Helical minibinder variants against a Variovorax sn-glycerol-3-phosphate transporter

A lone tryptophan marked the binding site on the Variovorax sn-glycerol-3-phosphate transporter, among largely hydrophobic strands flanked by loops and a helix. The binder had 64 residues in two helices. All structures and binding outcomes here were computed, not measured.

Target sequence: MKNIHKQARAAVLVSSLFCGALLASGASAQESASPLVPTEAAWEVTIAPYVYHFSSDPAHKTAYLIGLERQRADNWIIGGAYFSNSFGQDSGTAYVGYIWNNLFGVPALYGKVVAGIMYGYVYPYEDKVPFNHNGWSPIVVPALGWRFTPKDAVQVSLLGTAGLMFSYNRRF

Starting binder: DDEEKEYKMMLKIALIFLEVFMGFLALGIYTAAEAGDEQTLERATNAFNRTFEVYKELFEEYNQ

Computed backbone of the complex, before any changes:
């Protein structure tokens, strides 16, 4: 197809920048002395009141998410969330992931990638997420965040081709 | 043309993500400058400039 090389180039460039950023700054999440870089295990609550959608759909409803995540001192995470999806259906997810702190030496800037499974895109919206089987779908969600205090952050998460999730994240 | 629409959507998503990434890098540049952290300032500025070059290429592609 005439667009295959263009799609591959775009995907490679974006992937290389994201992966390169994680590799360049991922040598150790514990190298910074800044109080903005977590050094101990904690719980983190995620409150996401807004999803910016890349495409309009007349059936879209306000999506929101509330989540709880255990972040280990070695930056591996396990978590879960309840959310009302963009079509108003009750949904849930469980995931594992990893956090890269101090990206480019910036203590406030972190990256996060989570992977897991979600449930909630059921009839008639089963085709709104990829690989959906009877309401169950895999997820991989990369995110970038900014800690403006040791406990408070804003985060932007890429929800595949659906949109961007904007959240407030609080460690305790 | 479903393939062309899909390709344009992928470009749109990439552009939006790069805009978010550059925004965070700009905050990083600002805070590194305020802290007098010259190494971080250089690293964040270089990352911003590289990202901006990719952004311009994708922006031109998207608008063809």
């Amino acid at each position: 197809m005439k667009n295959i090389h263009k799609q591959a180039r775009a995907a490679v460039l974006v992937s290389s920048l994201f992966c390169g950023a994680l590799l360049a700054s991922g040598a150790s999440a514990q190298e910074s002395a800044s109080p903005l870089v977590p050094t101990e295990a904690a719980w983190e609550v995620t409150i996401a009141p807004y999803v910016y959608h890349f495409s309009s759909d007349p059936a879209h409803k306000t999506a929101y998410l509330i989540g709880l995540e255990r972040q280990r001192a070695d930056n591996w995470i396990i978590g879960g969330a309840y959310f009302s999806n963009s079509f108003g259906q009750d949904s849930g997810t469980a995931y594992v992931g990893y956090i890269w702190n101090n990206l480019f030496g910036v203590p406030a800037l972190y990256g996060k990638v989570v992977a897991g499974i979600m449930y909630g895109y059921v009839y008639p919206y089963e085709d709104k997420v990829p690989f959906n089987h009877n309401g169950w779908s895999p997820i991989v969600v990369p995110a970038l965040g900014w800690r403006f205090t040791p406990k408070d952050a804003v985060q932007v998460s890429l929800l595949g081709t659906a949109g961007l999730m904007f959240s407030y994240n609080r460690r305790f | 043309d479903d393939e062309e629409k899909e390709y344009k959507m992928m470009l749109k998503i990439a552009l939006i993500f790069l805009e978010v990434f550059m925004g965070f890098l700009a905050l990083g540049i600002y805070t590194a400058a305020e802290a007098g952290d010259e190494q971080t300032l250089e690293r964040a500025t270089n990352a911003f400039n590289r990202t901006f070059e990719v952004y311009k290429e994708l922006f031109e592609e998207y608008n063809q």

Each variant carried binder substitutions made on the reference, meaning the best design up to that point.

1. With valine in place of Ile13 and asparagine in place of Arg43, the complex was predicted to form more readily, and both were kept. On the first helix, Val13 retained target Phe54 and Thr161 and added Leu158. On the second, position 43 left target Phe104 and hydrogen-bonded to the Gly105 backbone, a natural partner for an amide. The pose also shifted, and neither substitution could be credited alone.

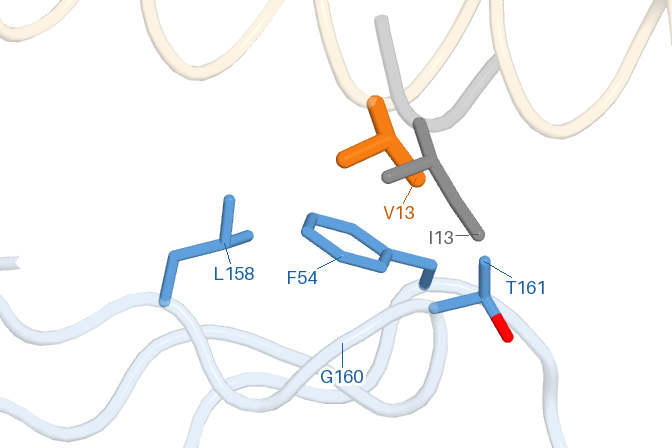
Valine (orange) in place of binder Ile13 (gray), with target Phe54, Leu158 and Thr161 in blue. The close-ups each come from a single predicted structure, whose polar contacts are dashed; the text counts only contacts that most of the models share.

2. The modelled interaction benefited from lysine in place of Met9 and tryptophan in place of Phe17, and both were carried forward. Lys9 only grazed target Thr161, against which methionine had packed. Trp17 gave up target Phe18, kept Leu144 and Leu158, and gained Pro142, Ala143, Val156 and Leu164. The larger ring's coverage of these hydrophobic strands was the likelier cause, though it was not isolated.

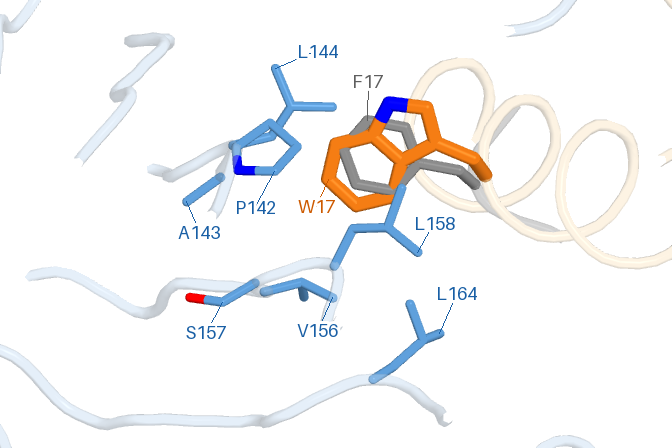
Tryptophan in place of binder Phe17, with target Pro142, Leu144, Val156 and Leu158.

3. The variant with asparagine in place of Trp17 and phenylalanine in place of Ala44 was predicted to bind far less strongly than the reference. It could not be placed reliably. A small polar amide probably suited the hydrophobic strands poorly, though Phe44 might also have crowded target Val106.

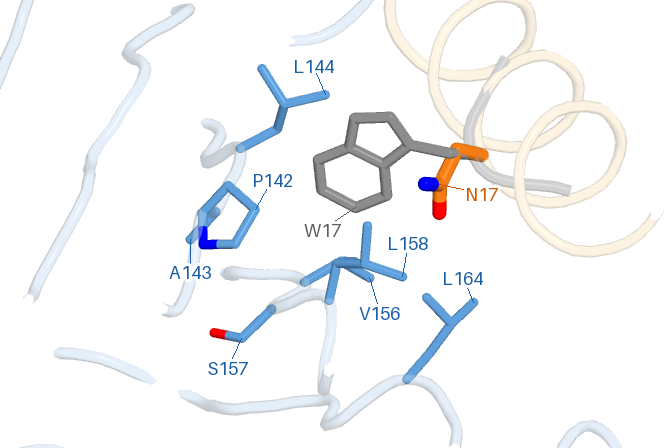
Asparagine in place of binder Trp17, laid onto the reference pose beside target Leu144, Val156 and Leu158.

4. Leucine in place of Phe21 was computed as positive for binding, and this variant became the reference. Both side chains lay against target Phe104 and Leu144, while binder Val13 regained a contact with target Leu158 lost in variant 2. The smaller hydrophobic residue may have let the first helix settle better.

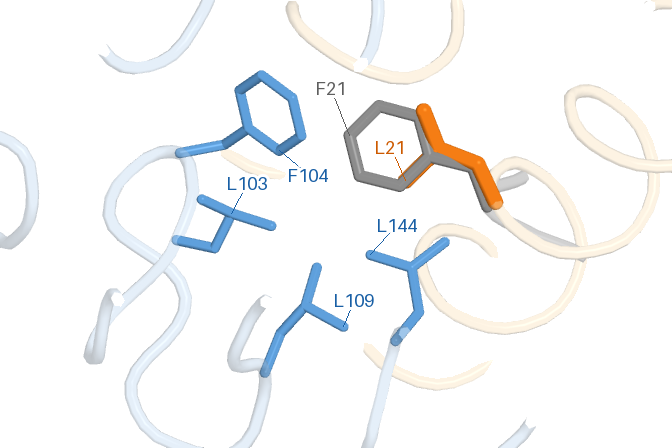
Leucine in place of binder Phe21, with target Phe104, Leu109 and Leu144.

5. For glutamate in place of Ala14, predicted affinity was flat, and the reference stood. Alanine had skimmed target Val14, and glutamate only brushed Val14 and Phe18, neither a partner for its charge. Binder Leu18 lost contact with target Leu17.

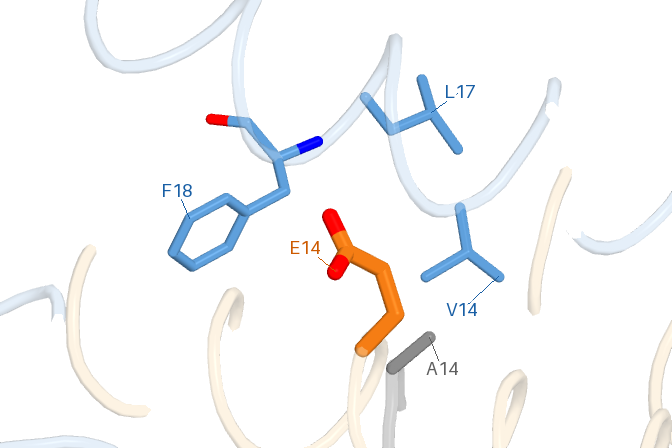
Glutamate in place of binder Ala14, with target Val14, Leu17 and Phe18.

6. In a word, the prediction for valine in place of Thr51 was neutral, and it was not kept. Neither residue made lasting contact with the target from this second-helix position.

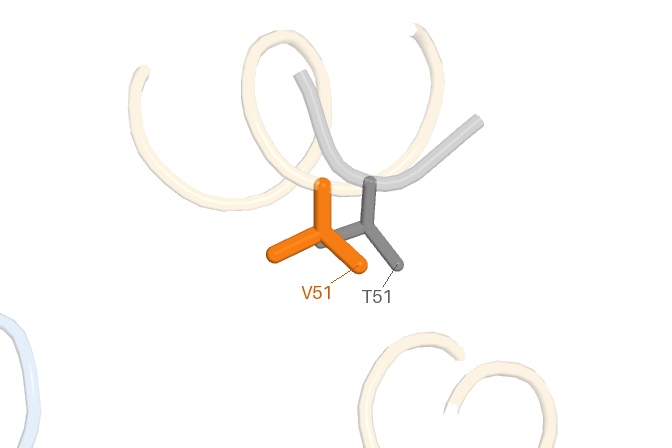
Valine in place of binder Thr51, with no target residue close enough to draw.

7. With glutamate in place of Asp2 and lysine in place of Glu34, the complex was expected to form as readily as before, so the reference stayed. These positions, at opposite ends of the first helix, had no steady target partner before or after. Binder Leu18 and Thr31 lost target Leu17 and Trp146, respectively, at no evident cost.

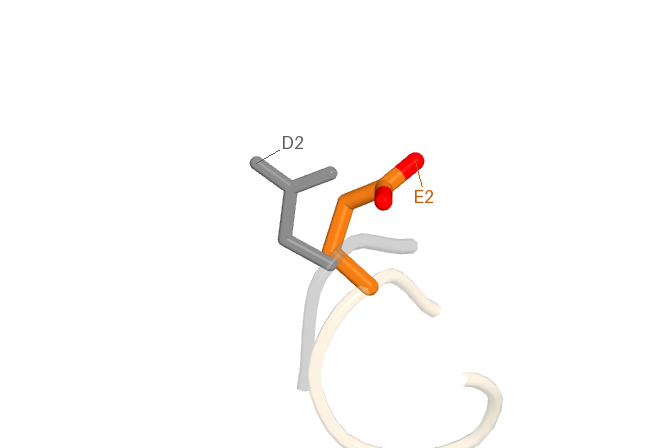
Glutamate in place of binder Asp2, with no target residue in drawing range.

8. The modelled interaction suffered greatly with phenylalanine in place of Lys12 and tryptophan in place of Gly28. No dependable pose emerged. Lys12 had lightly touched target Phe54, and Gly28 had lain just against target Val106 and Trp146. An indole may not have fitted there, but the two substitutions were not separated.

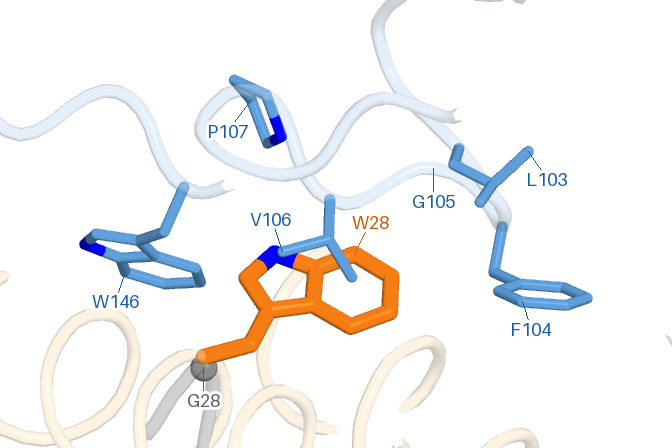
Tryptophan in place of binder Gly28, laid onto the reference pose beside target Val106 and Trp146.

9. The variant with isoleucine in place of Val13 and isoleucine in place of Thr45 was predicted to bind about as strongly as the reference, which was retained. Ile13 held target Phe54 and Thr161 but lost Leu158, while position 45 stayed off the interface. This suggested that the gain in variant 1 owed more to Asn43, although the background differed.

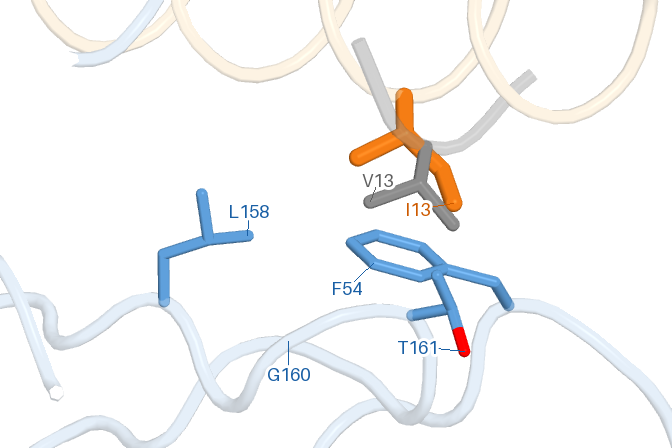
Isoleucine in place of binder Val13, with target Phe54, Leu158 and Thr161.

10. Valine in place of Trp17 with lysine in place of Ala47 was computed as strongly negative for binding. Of the tryptophan's target partners, valine reached only Leu158, suggesting that hydrophobicity without size was insufficient. Lys47 still lay against target Phe104, and a charge beside that ring may have added to the loss.

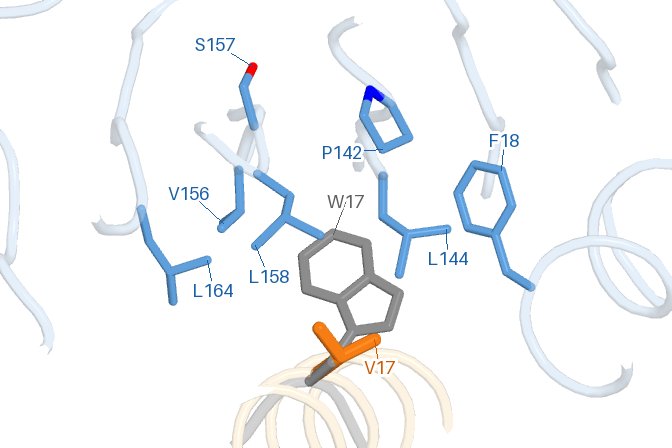
Valine in place of binder Trp17, with target Leu144, Val156 and Leu158.

11. For isoleucine in place of Ala14 and alanine in place of Gly28, predicted affinity held level, and neither was kept. Ile14 sat more firmly on target Val14, as did Ala28 on target Val106 and Trp146. Contacts lost by binder Leu18, Thr31 and Thr40 may have offset this added packing.

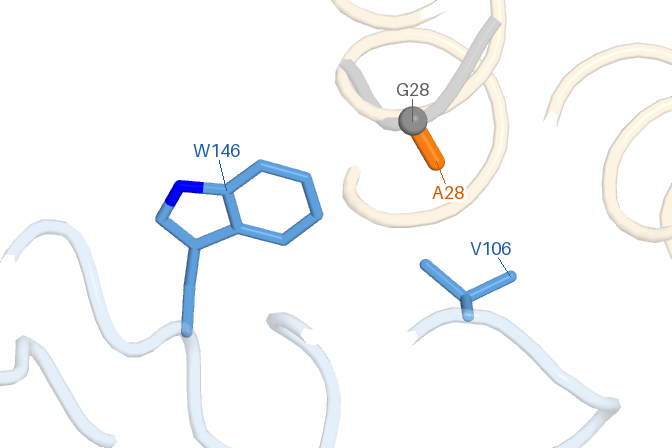
Alanine in place of binder Gly28, with target Val106 and Trp146.

12. Taken alone, isoleucine in place of Ala14 was neutral in the prediction and was set aside. This time it found no consistent target contact, so its packing on target Val14 appeared marginal. Binder Leu18 again lost target Leu17.

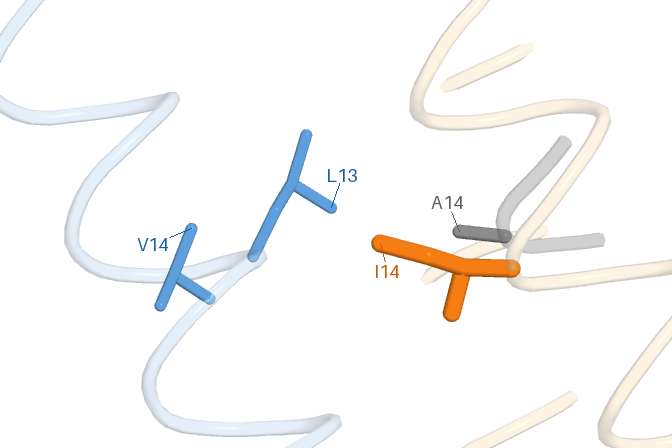
Isoleucine in place of binder Ala14, with target Leu13 and Val14.

13. With glutamine in place of Tyr7 and tryptophan in place of Glu61, the modelled complex formed about as readily, leaving the reference unchanged. Gln7 lost the tyrosine's packing on target Lys6, Gln7 and Ala10. Position 61 traded a glancing touch on target Lys6 for packing on Arg9. Either these effects cancelled or this stretch of target helix contributed little.

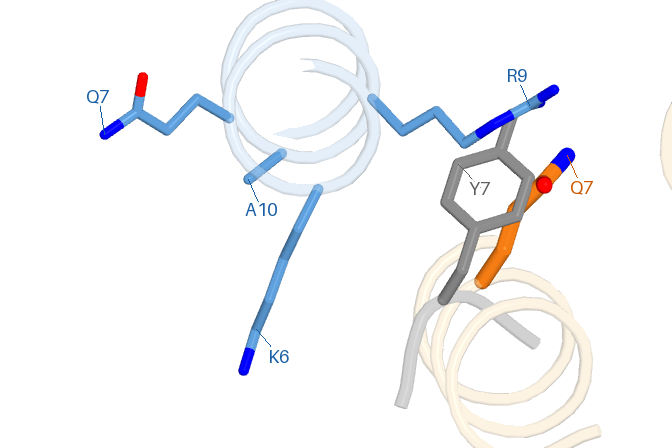
Glutamine in place of binder Tyr7, with target Lys6, Gln7, Arg9 and Ala10.

14. The predicted interaction was essentially unaffected by arginine in place of Glu34 and alanine in place of Glu42, and neither was adopted. Both positions remained without a stable target contact, which probably explained why the charge change mattered little.

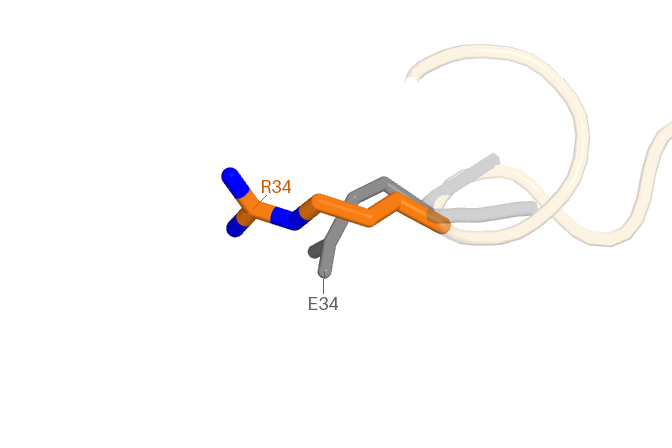
Arginine in place of binder Glu34, with no target residue near enough to show.

15. The variant with aspartate in place of Glu3 and arginine in place of Leu18 was expected to bind about as strongly as the reference, which stayed. Position 3 lost a backbone hydrogen bond to target Gln7 and only grazed Asn3. Position 18 exchanged packing on target Leu17 for a hydrogen bond to Ser16, perhaps in compensation.

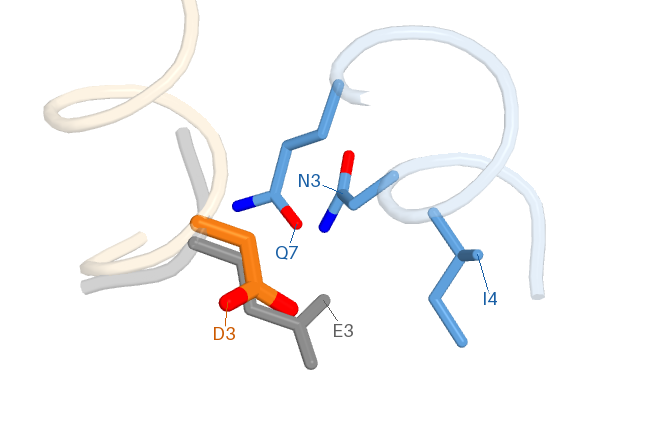
Aspartate in place of binder Glu3, with target Asn3, Ile4 and Gln7.

16. Methionine in place of Leu25 with leucine in place of Gly28 was computed as strongly negative for binding, and the pose was uncertain. Leu25 had only skirted target Phe104, Val106 and Leu109. Crowding at binder position 28 would fit the tolerance of alanine and the losses with leucine and tryptophan, though Met25 could have contributed.

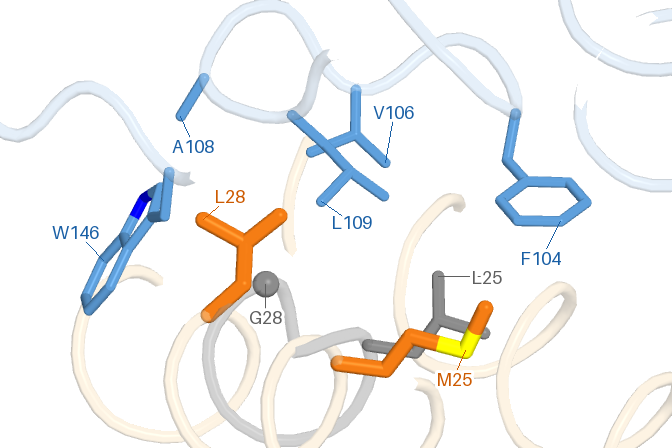
Leucine in place of binder Gly28 and methionine in place of Leu25, with target Phe104, Val106, Leu109 and Trp146.

17. For isoleucine in place of Ala14 and serine in place of Glu42, predicted affinity was flat, and neither was kept. Ile14 rested on target Val14 while binder Leu18 lost target Leu17, possibly an even trade. Position 42 stayed clear of the interface.

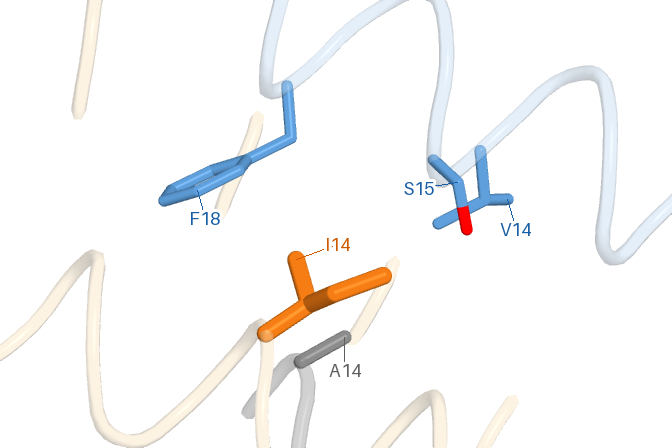
Isoleucine in place of binder Ala14, with target Val14, Ser15 and Phe18.

The best design overall was variant 4, carrying Lys9, Val13, Trp17, Leu21 and Asn43. It was predicted to bind far better than the start, with a confidently modelled interface.

Final binder: DDEEKEYKKMLKVALIWLEVLMGFLALGIYTAAEAGDEQTLENATNAFNRTFEVYKELFEEYNQ

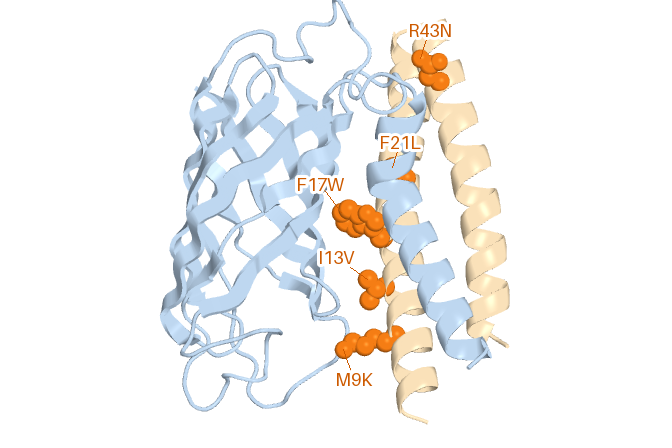
The final complex, with the target pale blue, the binder pale orange and side chains that differ from the start as orange spheres.

The predictions favored a hydrophobic first-helix face laid across the target's strands. At its center were a large aromatic at binder position 17, spanning target Pro142, Leu144, Val156 and Leu158, and leucine rather than phenylalanine at 21, the only gain traced to a single substitution. Valine or isoleucine served at 13. Binder Ile16, Val20, Phe24 and Leu27 completed the face from target Phe54 to Trp146, but were never varied. On the second helix, the favored design offered Asn43 to the backbone of target Gly105.

The predictions disfavored small side chains at binder position 17 and bulky ones at 28, both inferred from paired substitutions. Their companions, Phe12, Met25, Phe44 and Lys47, remained suspect too. Substitutions at position 14, near the binder's termini or away from the interface brought no predicted gain.